Target, a nuclear transport factor 2 family protein: MSAPHPEAQVDAVRKVIERYLDAVRTWNEGEFRATFDPHANIAHYYVKGDEIRTITLDEFVKVIGSLHQKYDNAEEKAKEIDVRIVDHIASVRVPFAFVMGDKAMEGQDLFNLACCKGEWKIMHKSYYL

Starting design, a minibinder of 93 residues: GRRVDEYERAKRLHRRVLDLLAEFPEDEEFRRDAETFFEDLRNALGVEEDPFDPKIEVREDPEEYDDFALVMAIIQGERAVREALRRHGRPVQ

Computed backbone of the complex, before any changes:
């Protein structure tokens, strides 16, 4: 069994993050969920309250969906997609601006992914904004 | 409007949290969760006191608030309600 080419794996991971970003922008729940492991957790550092909140993927879908119900546009605009791969796992740092309506909030995403059955999936996301 | 009003959702949820605190006064886990929810609401709305506390004089609704924080508070508060209902053998909505 040959090892995948390192540049091909970086591109594959980047494409998962791009798929995630596109799904948020167009609010395609199916495409959004497809980038995650079904049991992934999301950790939100709430800066104002200095608290950590952990939610499930299902709950995070409700968060993004609620923003799209309120605003005609809601989109995470990545400033960078910085991929680091270690064998079967990867980390990705995405500094971003989240635009909704005429507002923008800046934040940081840290994704952790694994390659499982030939597919890169998000296992965990931590973020603040 | 026809858009979902998260502020009104938070207000209704706050009422329900208070009702459950009254119904299950011995549930210390729910009491802790409820206090977290009230704190999250204060932080999302940028206010020092619970904006929906029935003991406080009527206030004008905030014109601006943190949409992400408010939706997160609602999601976490709904989870706390579901968990409390399950602990007490009640139907989950």
């Amino acid at each position: 069994m040959s090892a995948p080419h390192p540049e091909a794996q970086v591109d594959a991971v980047r494409k998962v993050i791009e798929r995630y970003l596109d799904a948020v922008r167009t609010w395609n729940e199916g495409e959004f969920r497809a980038t995650f492991d079904p049991h992934a957790n999301i950790a939100h550092y709430y800066v104002k309250g200095d608290e950590i909140r952990t939610i499930t993927l299902d709950e995070f879908v409700k968060v993004i969906g609620s923003l799209h119900q309120k605003y005609d546009n809601a989109e995470e605009k990545a400033k960078e997609i910085d991929v680091r791969i270690v064998d079967h796992i990867a980390s990705v740092r995405v500094p971003f601006a989240f635009v909704m309506g005429d507002k923008a909030m800046e934040g940081q995403d840290l994704f952790n992914l694994a390659c499982c059955k030939g597919e890169w999936k998000i296992m965990h996301k931590s973020y603040y904004l | 409007g026809r858009r979902v009003d998260e502020y009104e959702r938070a207000k209704r949820l706050h009422r329900r949290v208070l009702d459950l605190l009254a119904e299950f006064p011995e549930d210390e886990e729910f009491r802790r969760d409820a206090e977290t929810f009230f704190e999250d609401l204060r932080n999302a709305l940028g206010v020092e006191e619970d904006p929906f506390d029935p003991k406080i004089e009527v206030r004008e609704d905030p014109e601006e608030y943190d949409d992400f924080a408010l939706v997160m508070a609602i999601i976490q508060g709904e989870r706390a309600v579901r968990e409390a209902l399950r602990r007490h053998g009640r139907p989950v909505q």

The site spans helices and strands of the target. Its V63, L67, F98, M100 and L129 form a hydrophobic patch, while Y46 and charged residues such as E51, R53, E59 and K70 offer polar contacts. The binder meets this surface mainly with its third helix, joined by its second helix and loops. All structures and outcomes here are computed rather than measured, so read every effect on binding as a prediction.

## Candidate 1: position 43

Where does N to V at position 43 leave the binder relative to the starting design? About level in predicted binding. In the second helix, N43 rests against target Y46 and makes a backbone hydrogen bond with it. Valine loses that bond but touches target K48 and G49 as well as Y46, perhaps an even trade. The start remains the working design.

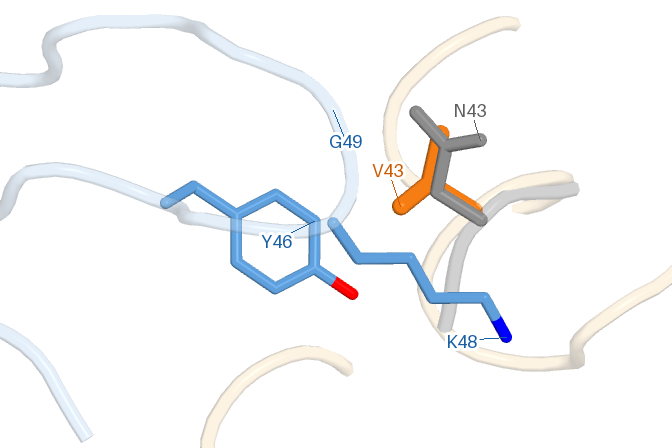
N to V at position 43, with the old side chain gray, the new one orange, and target Y46, K48 and G49 blue. Throughout, dashed lines are the polar contacts of just the one model drawn; some don't hold up in repeat predictions, and the text doesn't count them.

## Candidate 2: position 66

Does the candidate with D to W at position 66 bind less well than the working design? Yes, it is predicted to bind far less well, and is dropped. This loop aspartate only grazes target Y46 and M105. The tryptophan version cannot be placed reliably on the target, so crowding or a disturbed loop is only a possible explanation.

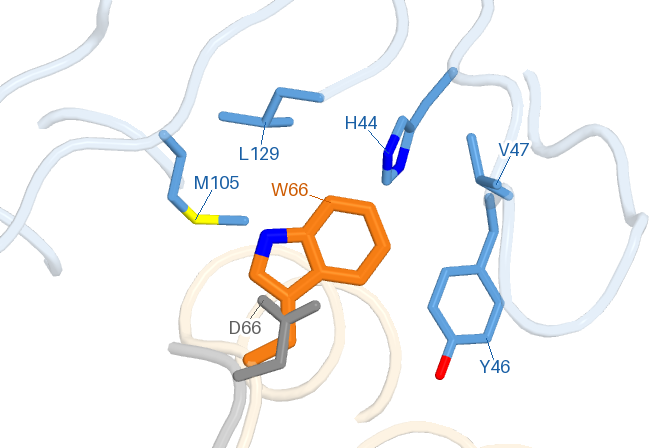
D to W at position 66, near target Y46, M105 and L129.

## Candidate 3: positions 39 and 82

Is binding impaired by E to H at position 39 with R to E at position 82? No, predicted binding is preserved. In the second helix, H39 replaces a like-charge encounter with target E51 by a hydrogen bond. In the third, E82 gives up the arginine's salt bridge to target E59, along with its unfavorable closeness to K62. Binder R79 also loses its bond to the target T54 backbone. Gains and losses may cancel, and neither mutation is kept.

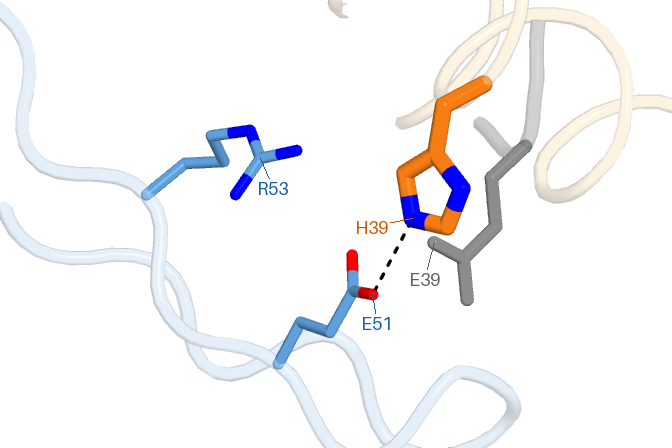
E to H at position 39, beside target E51 and R53.

## Candidate 4: position 4

Does V to A at position 4 improve binding, or is it a liability? Neither; it is modelled as neutral and is left out. The loop valine only brushes target Q69 and K70, so there seems little to lose, although alanine makes no lasting contact and binder I75 slips off target K62.

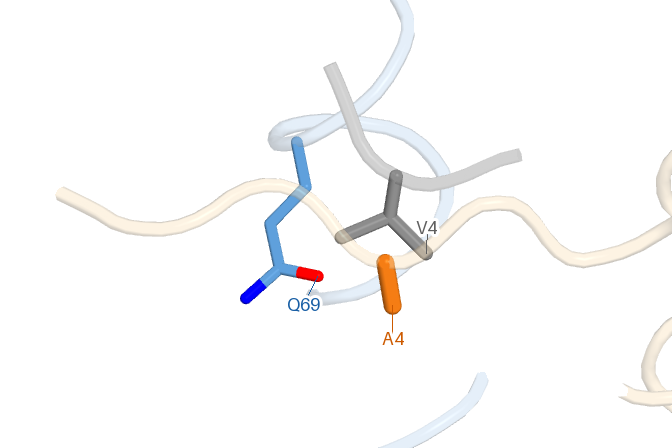
V to A at position 4, near target Q69.

## Candidate 5: position 68

With F to L at position 68, does the binder hold the target more tightly than the working design does? No, less tightly in the prediction, so F68 stays. From the third helix, its ring lies against target V63, L67, F98, M100 and L129. Leucine yields no dependable bound structure. It is hydrophobic too, which suggests that this patch also needs the size or flat face of a ring.

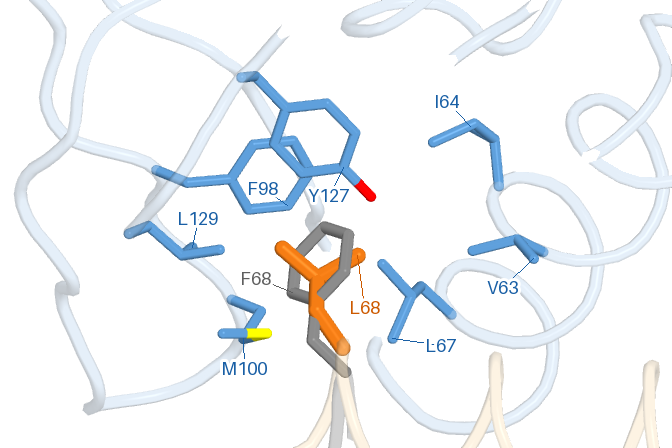
F to L at position 68, among target V63, L67, F98, M100 and L129.

## Candidate 6: positions 68 and 79

Where does a candidate with F to K at position 68 and R to V at position 79 stand? Far behind the working design in predicted binding, and it is discarded. Lysine brings a charge to the position facing the hydrophobic patch. Further along the third helix, valine cannot reproduce the R79 salt bridge to target E59 or its hydrogen bond to the T54 backbone. Either could be costly, but the new contacts are uncertain.

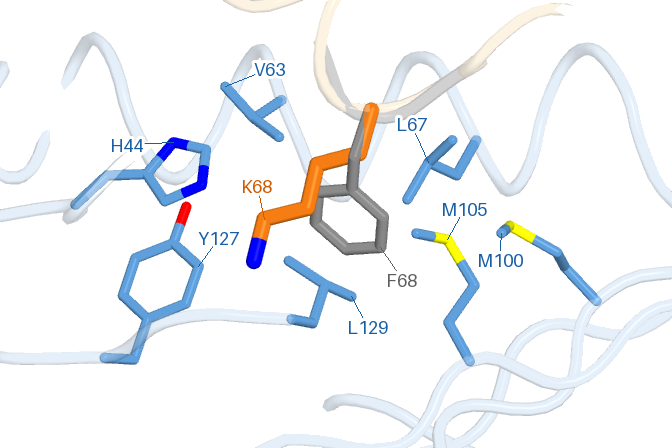
F to K at position 68, laid onto the earlier design's pose, with target V63, L67, M100 and L129.

## Candidate 7: positions 68 and 71

Does pairing F to L at position 68 with V to R at position 71 make the design bind less well? Yes, far less well by computation, and both are set aside. Binder V71, in the third helix, sits against target V63 and S66. No trustworthy placement emerges for the pair, but it fares worse than leucine alone, suggesting that a long, charged side chain fits poorly at 71.

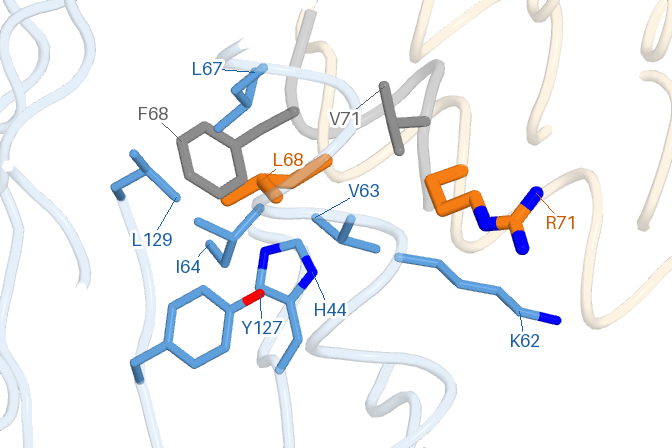
F to L at position 68 and V to R at position 71, near target K62, V63, L67 and Y127.

## Candidate 8: position 43

Does N to Y at position 43 impair binding? No, it is expected to be preserved. Tyrosine lies against target Y46 and G49 without the asparagine's backbone hydrogen bond. Binder T36 and Q76 gain contact with target R53 and I55 respectively, while binder A69 leaves Y46. The changes appear to balance, and N43 stays.

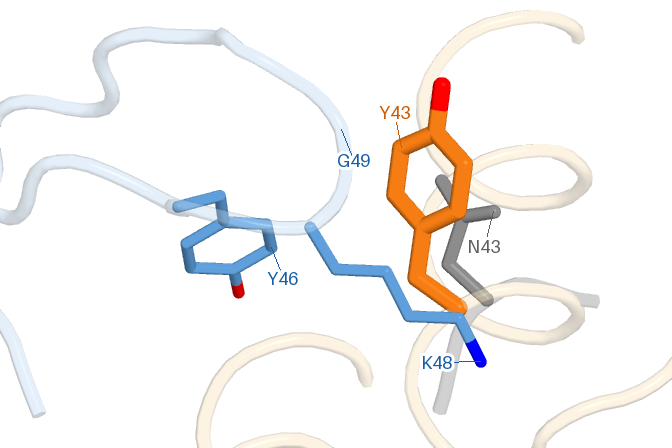
N to Y at position 43, beside target Y46, K48 and G49.

## Candidate 9: positions 68 and 75

Do F to Y at position 68 and I to V at position 75 improve binding, or are they a liability? They improve predicted binding, and both enter the working design. Y68 keeps the ring's hydrophobic contacts and adds packing and a hydrogen bond with target Y127. Two turns along the helix, V75 stays on target E59 and exchanges K62 for V63. A hydroxyl finding a partner beside the patch is a plausible reason, though the two mutations are not tested apart.

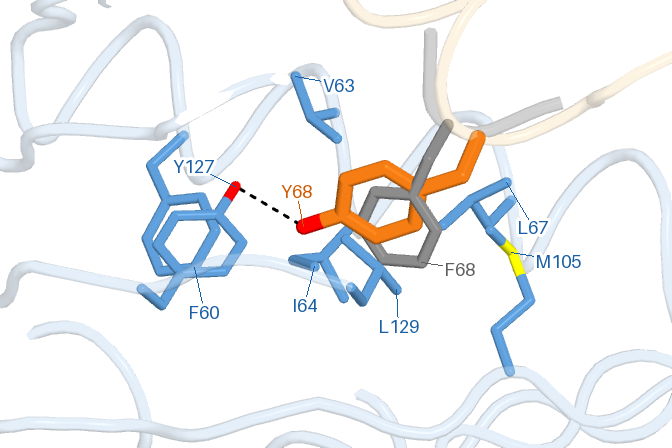
F to Y at position 68, among target V63, L67, Y127 and L129.

## Candidate 10: position 67

Does D to T at position 67 give tighter binding than the working design? No, modelled binding is about as tight, and D67 stays. Threonine, early in the third helix, loses the salt bridges to target K70 and K103 but still touches K70 and hydrogen bonds to target Y71. Binder E6 also gains contact with K70. The bridges may be worth little, as is common where water competes for charges.

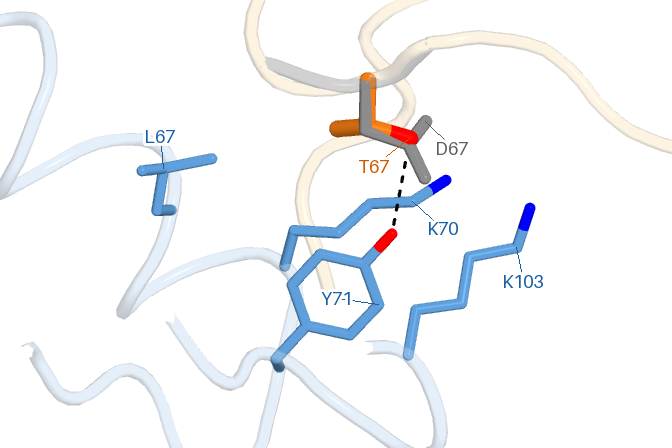
D to T at position 67, near target K70, Y71 and K103.

## Candidate 11: positions 40 and 71

How does a candidate with D to R at position 40 and V to W at position 71 compare with the working design? It is predicted to fall far behind, and is dropped. D40, in the second helix, pairs with target R53, which arginine would tend to repel. Tryptophan may be too large for the valine's place against target V63 and S66. Without a reliable complex or separate tests, neither mutation can be singled out.

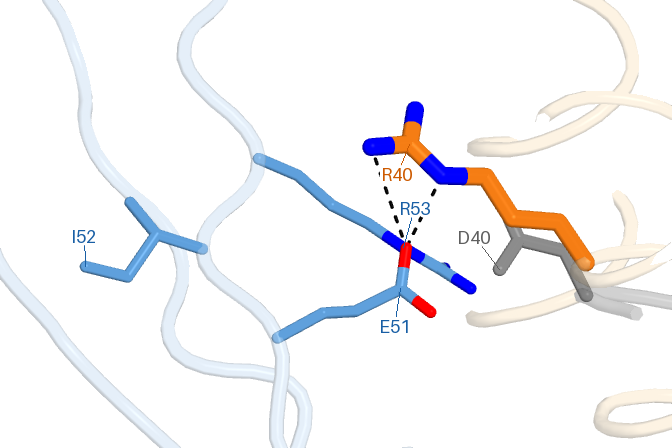
D to R at position 40, beside target E51, I52 and R53.

## Candidate 12: position 44

With A to Y at position 44, does the design bind less well? Yes, less well in the model, so alanine stays. A44, in the second helix, makes a backbone hydrogen bond to target Y46. Tyrosine replaces this with packing, and binder N43 stops leaning on Y46. The larger side chain may prevent the close approach that the bond needs.

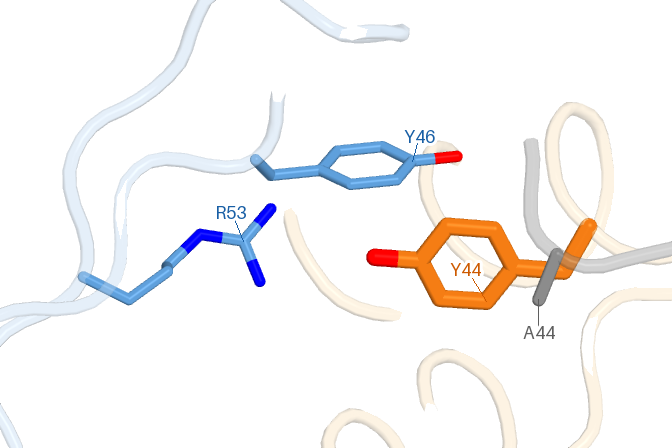
A to Y at position 44, near target Y46 and R53.

## Candidate 13: position 76

Is binding impaired by Q to L at position 76? Not at all; predicted binding is greatly enhanced, and L76 joins the working design. The glutamine, in the third helix, touches target R53 and I55 and hydrogen bonds to the T54 backbone. Leucine keeps only the R53 contact, and binder Y68 and R79 lose packing on target F98 and E59 respectively. These contacts do not explain the gain. Possibly leucine costs less to bury or steadies the helix.

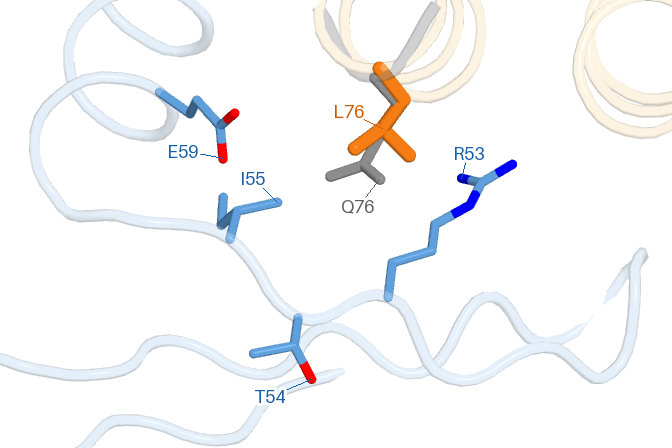
Q to L at position 76, beside target R53, T54 and I55.

## Candidate 14: position 62

Is P to S at position 62 a help to binding or a liability? A help, by prediction, and it is carried forward. Neither residue has a persistent contact with the target, so the effect is probably indirect. Replacing rigid proline may let the loop settle differently: binder E60 gains a salt bridge to target K70 as binder Y65 loses its hydrogen bond there. Binder Y68 also regains target F98.

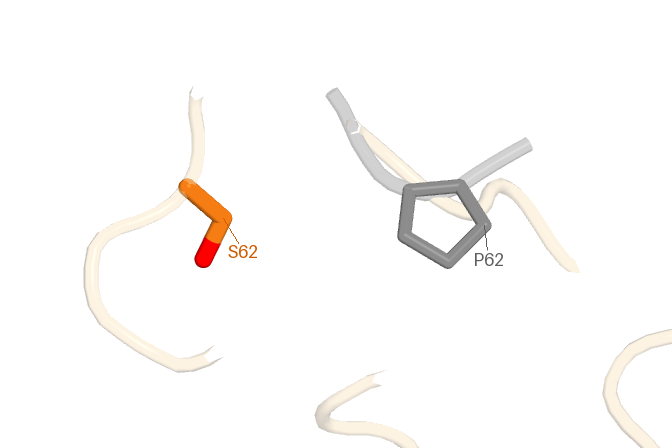
P to S at position 62, with the old binder laid onto the new pose and no target residue close enough to draw.

## Candidate 15: positions 6 and 71

Do E to L at position 6 and V to A at position 71 make binding tighter? Yes, it is computed to be tighter, and the working design takes both. In the first helix, L6 rests on target K70, which glutamate only skimmed. A71 keeps target V63 and L67 but leaves S66. Binder Y68 reaches target I64, and binder Y65 gains a backbone hydrogen bond to target K103, while binder R9 and D67 lose polar links to S66 and K103. Alanine may let the helix sit closer, but the credit belongs to the pair.

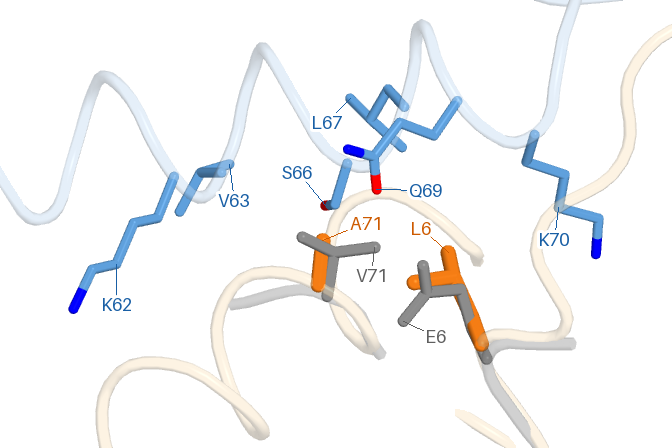
V to A at position 71 and E to L at position 6, near target V63, S66, L67 and K70.

## Candidate 16: positions 71 and 79

Where do A to T at position 71 and R to N at position 79 put the binder? Far behind the working design in predicted binding, so neither is kept. Threonine touches target V63 and L67 as alanine does, but the contacts just gained by binder Y65 and Y68 disappear. N79 trades the salt bridge with target E59 for a hydrogen bond and no longer reaches the T54 backbone. Added bulk, lost charge or both could be responsible.

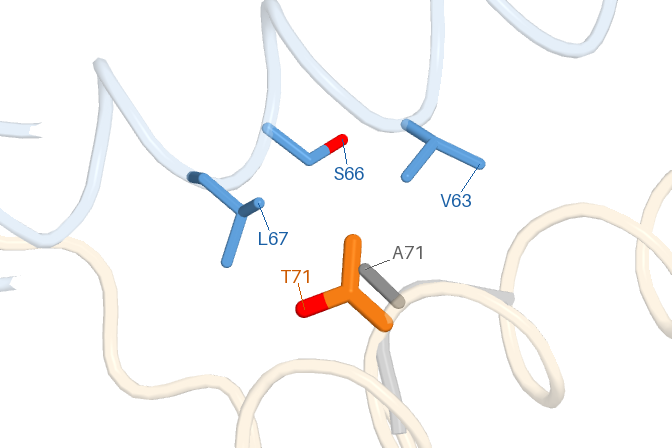
A to T at position 71, beside target V63, S66 and L67.

## Candidate 17: positions 40 and 68

Does the candidate with D to Q at position 40 and Y to V at position 68 bind less well? Yes, it is expected to, and is set aside. Q40 loses the salt bridge to target R53 but still touches it and hydrogen bonds to E51. V68 contacts target L67, M100 and L129, giving up V63, I64, F98 and Y127. A poorly filled patch would fit the leucine result, though position 40 may contribute.

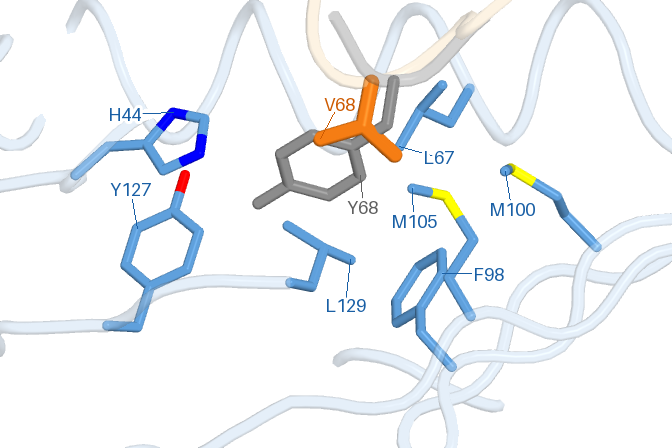
Y to V at position 68, among target L67, F98, M100, Y127 and L129.

## Candidate 18: position 36

Is binding impaired by T to I at position 36? No, it is preserved in the model, and T36 stays. Both side chains only graze target E51 from the second helix, so the added hydrophobic surface seems to have nothing to cover.

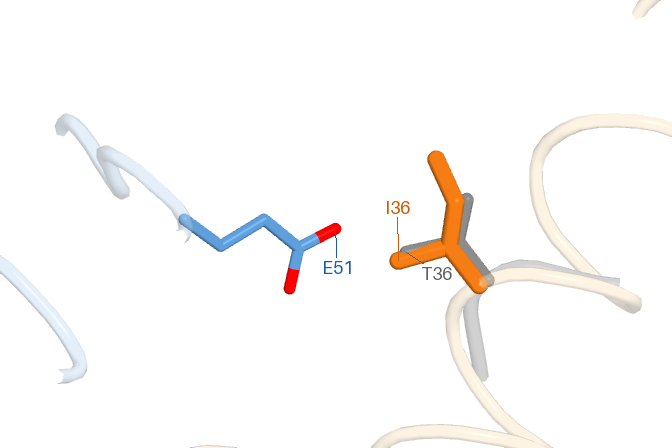
T to I at position 36, near target E51.

## Candidate 19: position 43

Does N to E at position 43 improve binding, or is it a liability? Neither; it is predicted to be neutral and is not adopted. Glutamate keeps the contact with target Y46 and the backbone hydrogen bond that N43 now makes to target K48. It loses packing on K48 and brings a like charge near target E51, apparently at little cost.

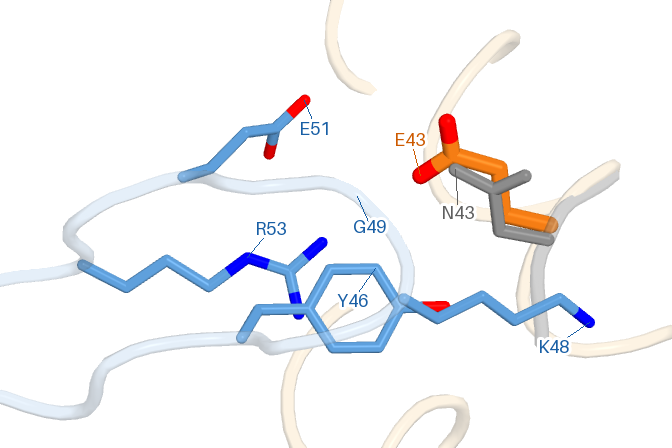
N to E at position 43, beside target Y46, K48 and E51.

## The resulting design

The best of the series is candidate 15, predicted to bind far better than the start, with a confidently modelled interface. It carries the mutations to L6, S62, Y68, A71, V75 and L76.

Its sequence: GRRVDLYERAKRLHRRVLDLLAEFPEDEEFRRDAETFFEDLRNALGVEEDPFDPKIEVREDSEEYDDYALAMAIVLGERAVREALRRHGRPVQ

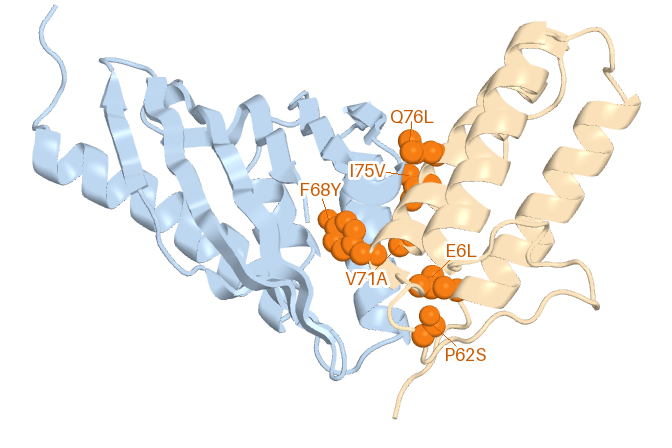
The whole final complex, with the target pale blue, the binder pale orange and side chains that differ from the start as orange spheres.

What does this target want from a binder? The predictions favor an interface carried by the third helix, with an aromatic ring at position 68 on the hydrophobic patch. Tyrosine, which also bonds to target Y127, does well there together with valine at 75. They favor leucine over glutamine at 76 beside target R53, serine over proline in the loop at 62, and a small alanine at 71 paired with leucine at 6.

Around this core, the best design keeps R79 against target E59 and the T54 backbone, D40 against target R53, and a small residue at 44, though the evidence for 79 and 40 comes only from paired mutations. The changes tried at binder positions 4, 36, 39, 43, 67 and 82 make little predicted difference. The predictions argue against losing the ring at 68, placing large aromatics at 44 or 66 and, less certainly, adding bulk or charge at 71.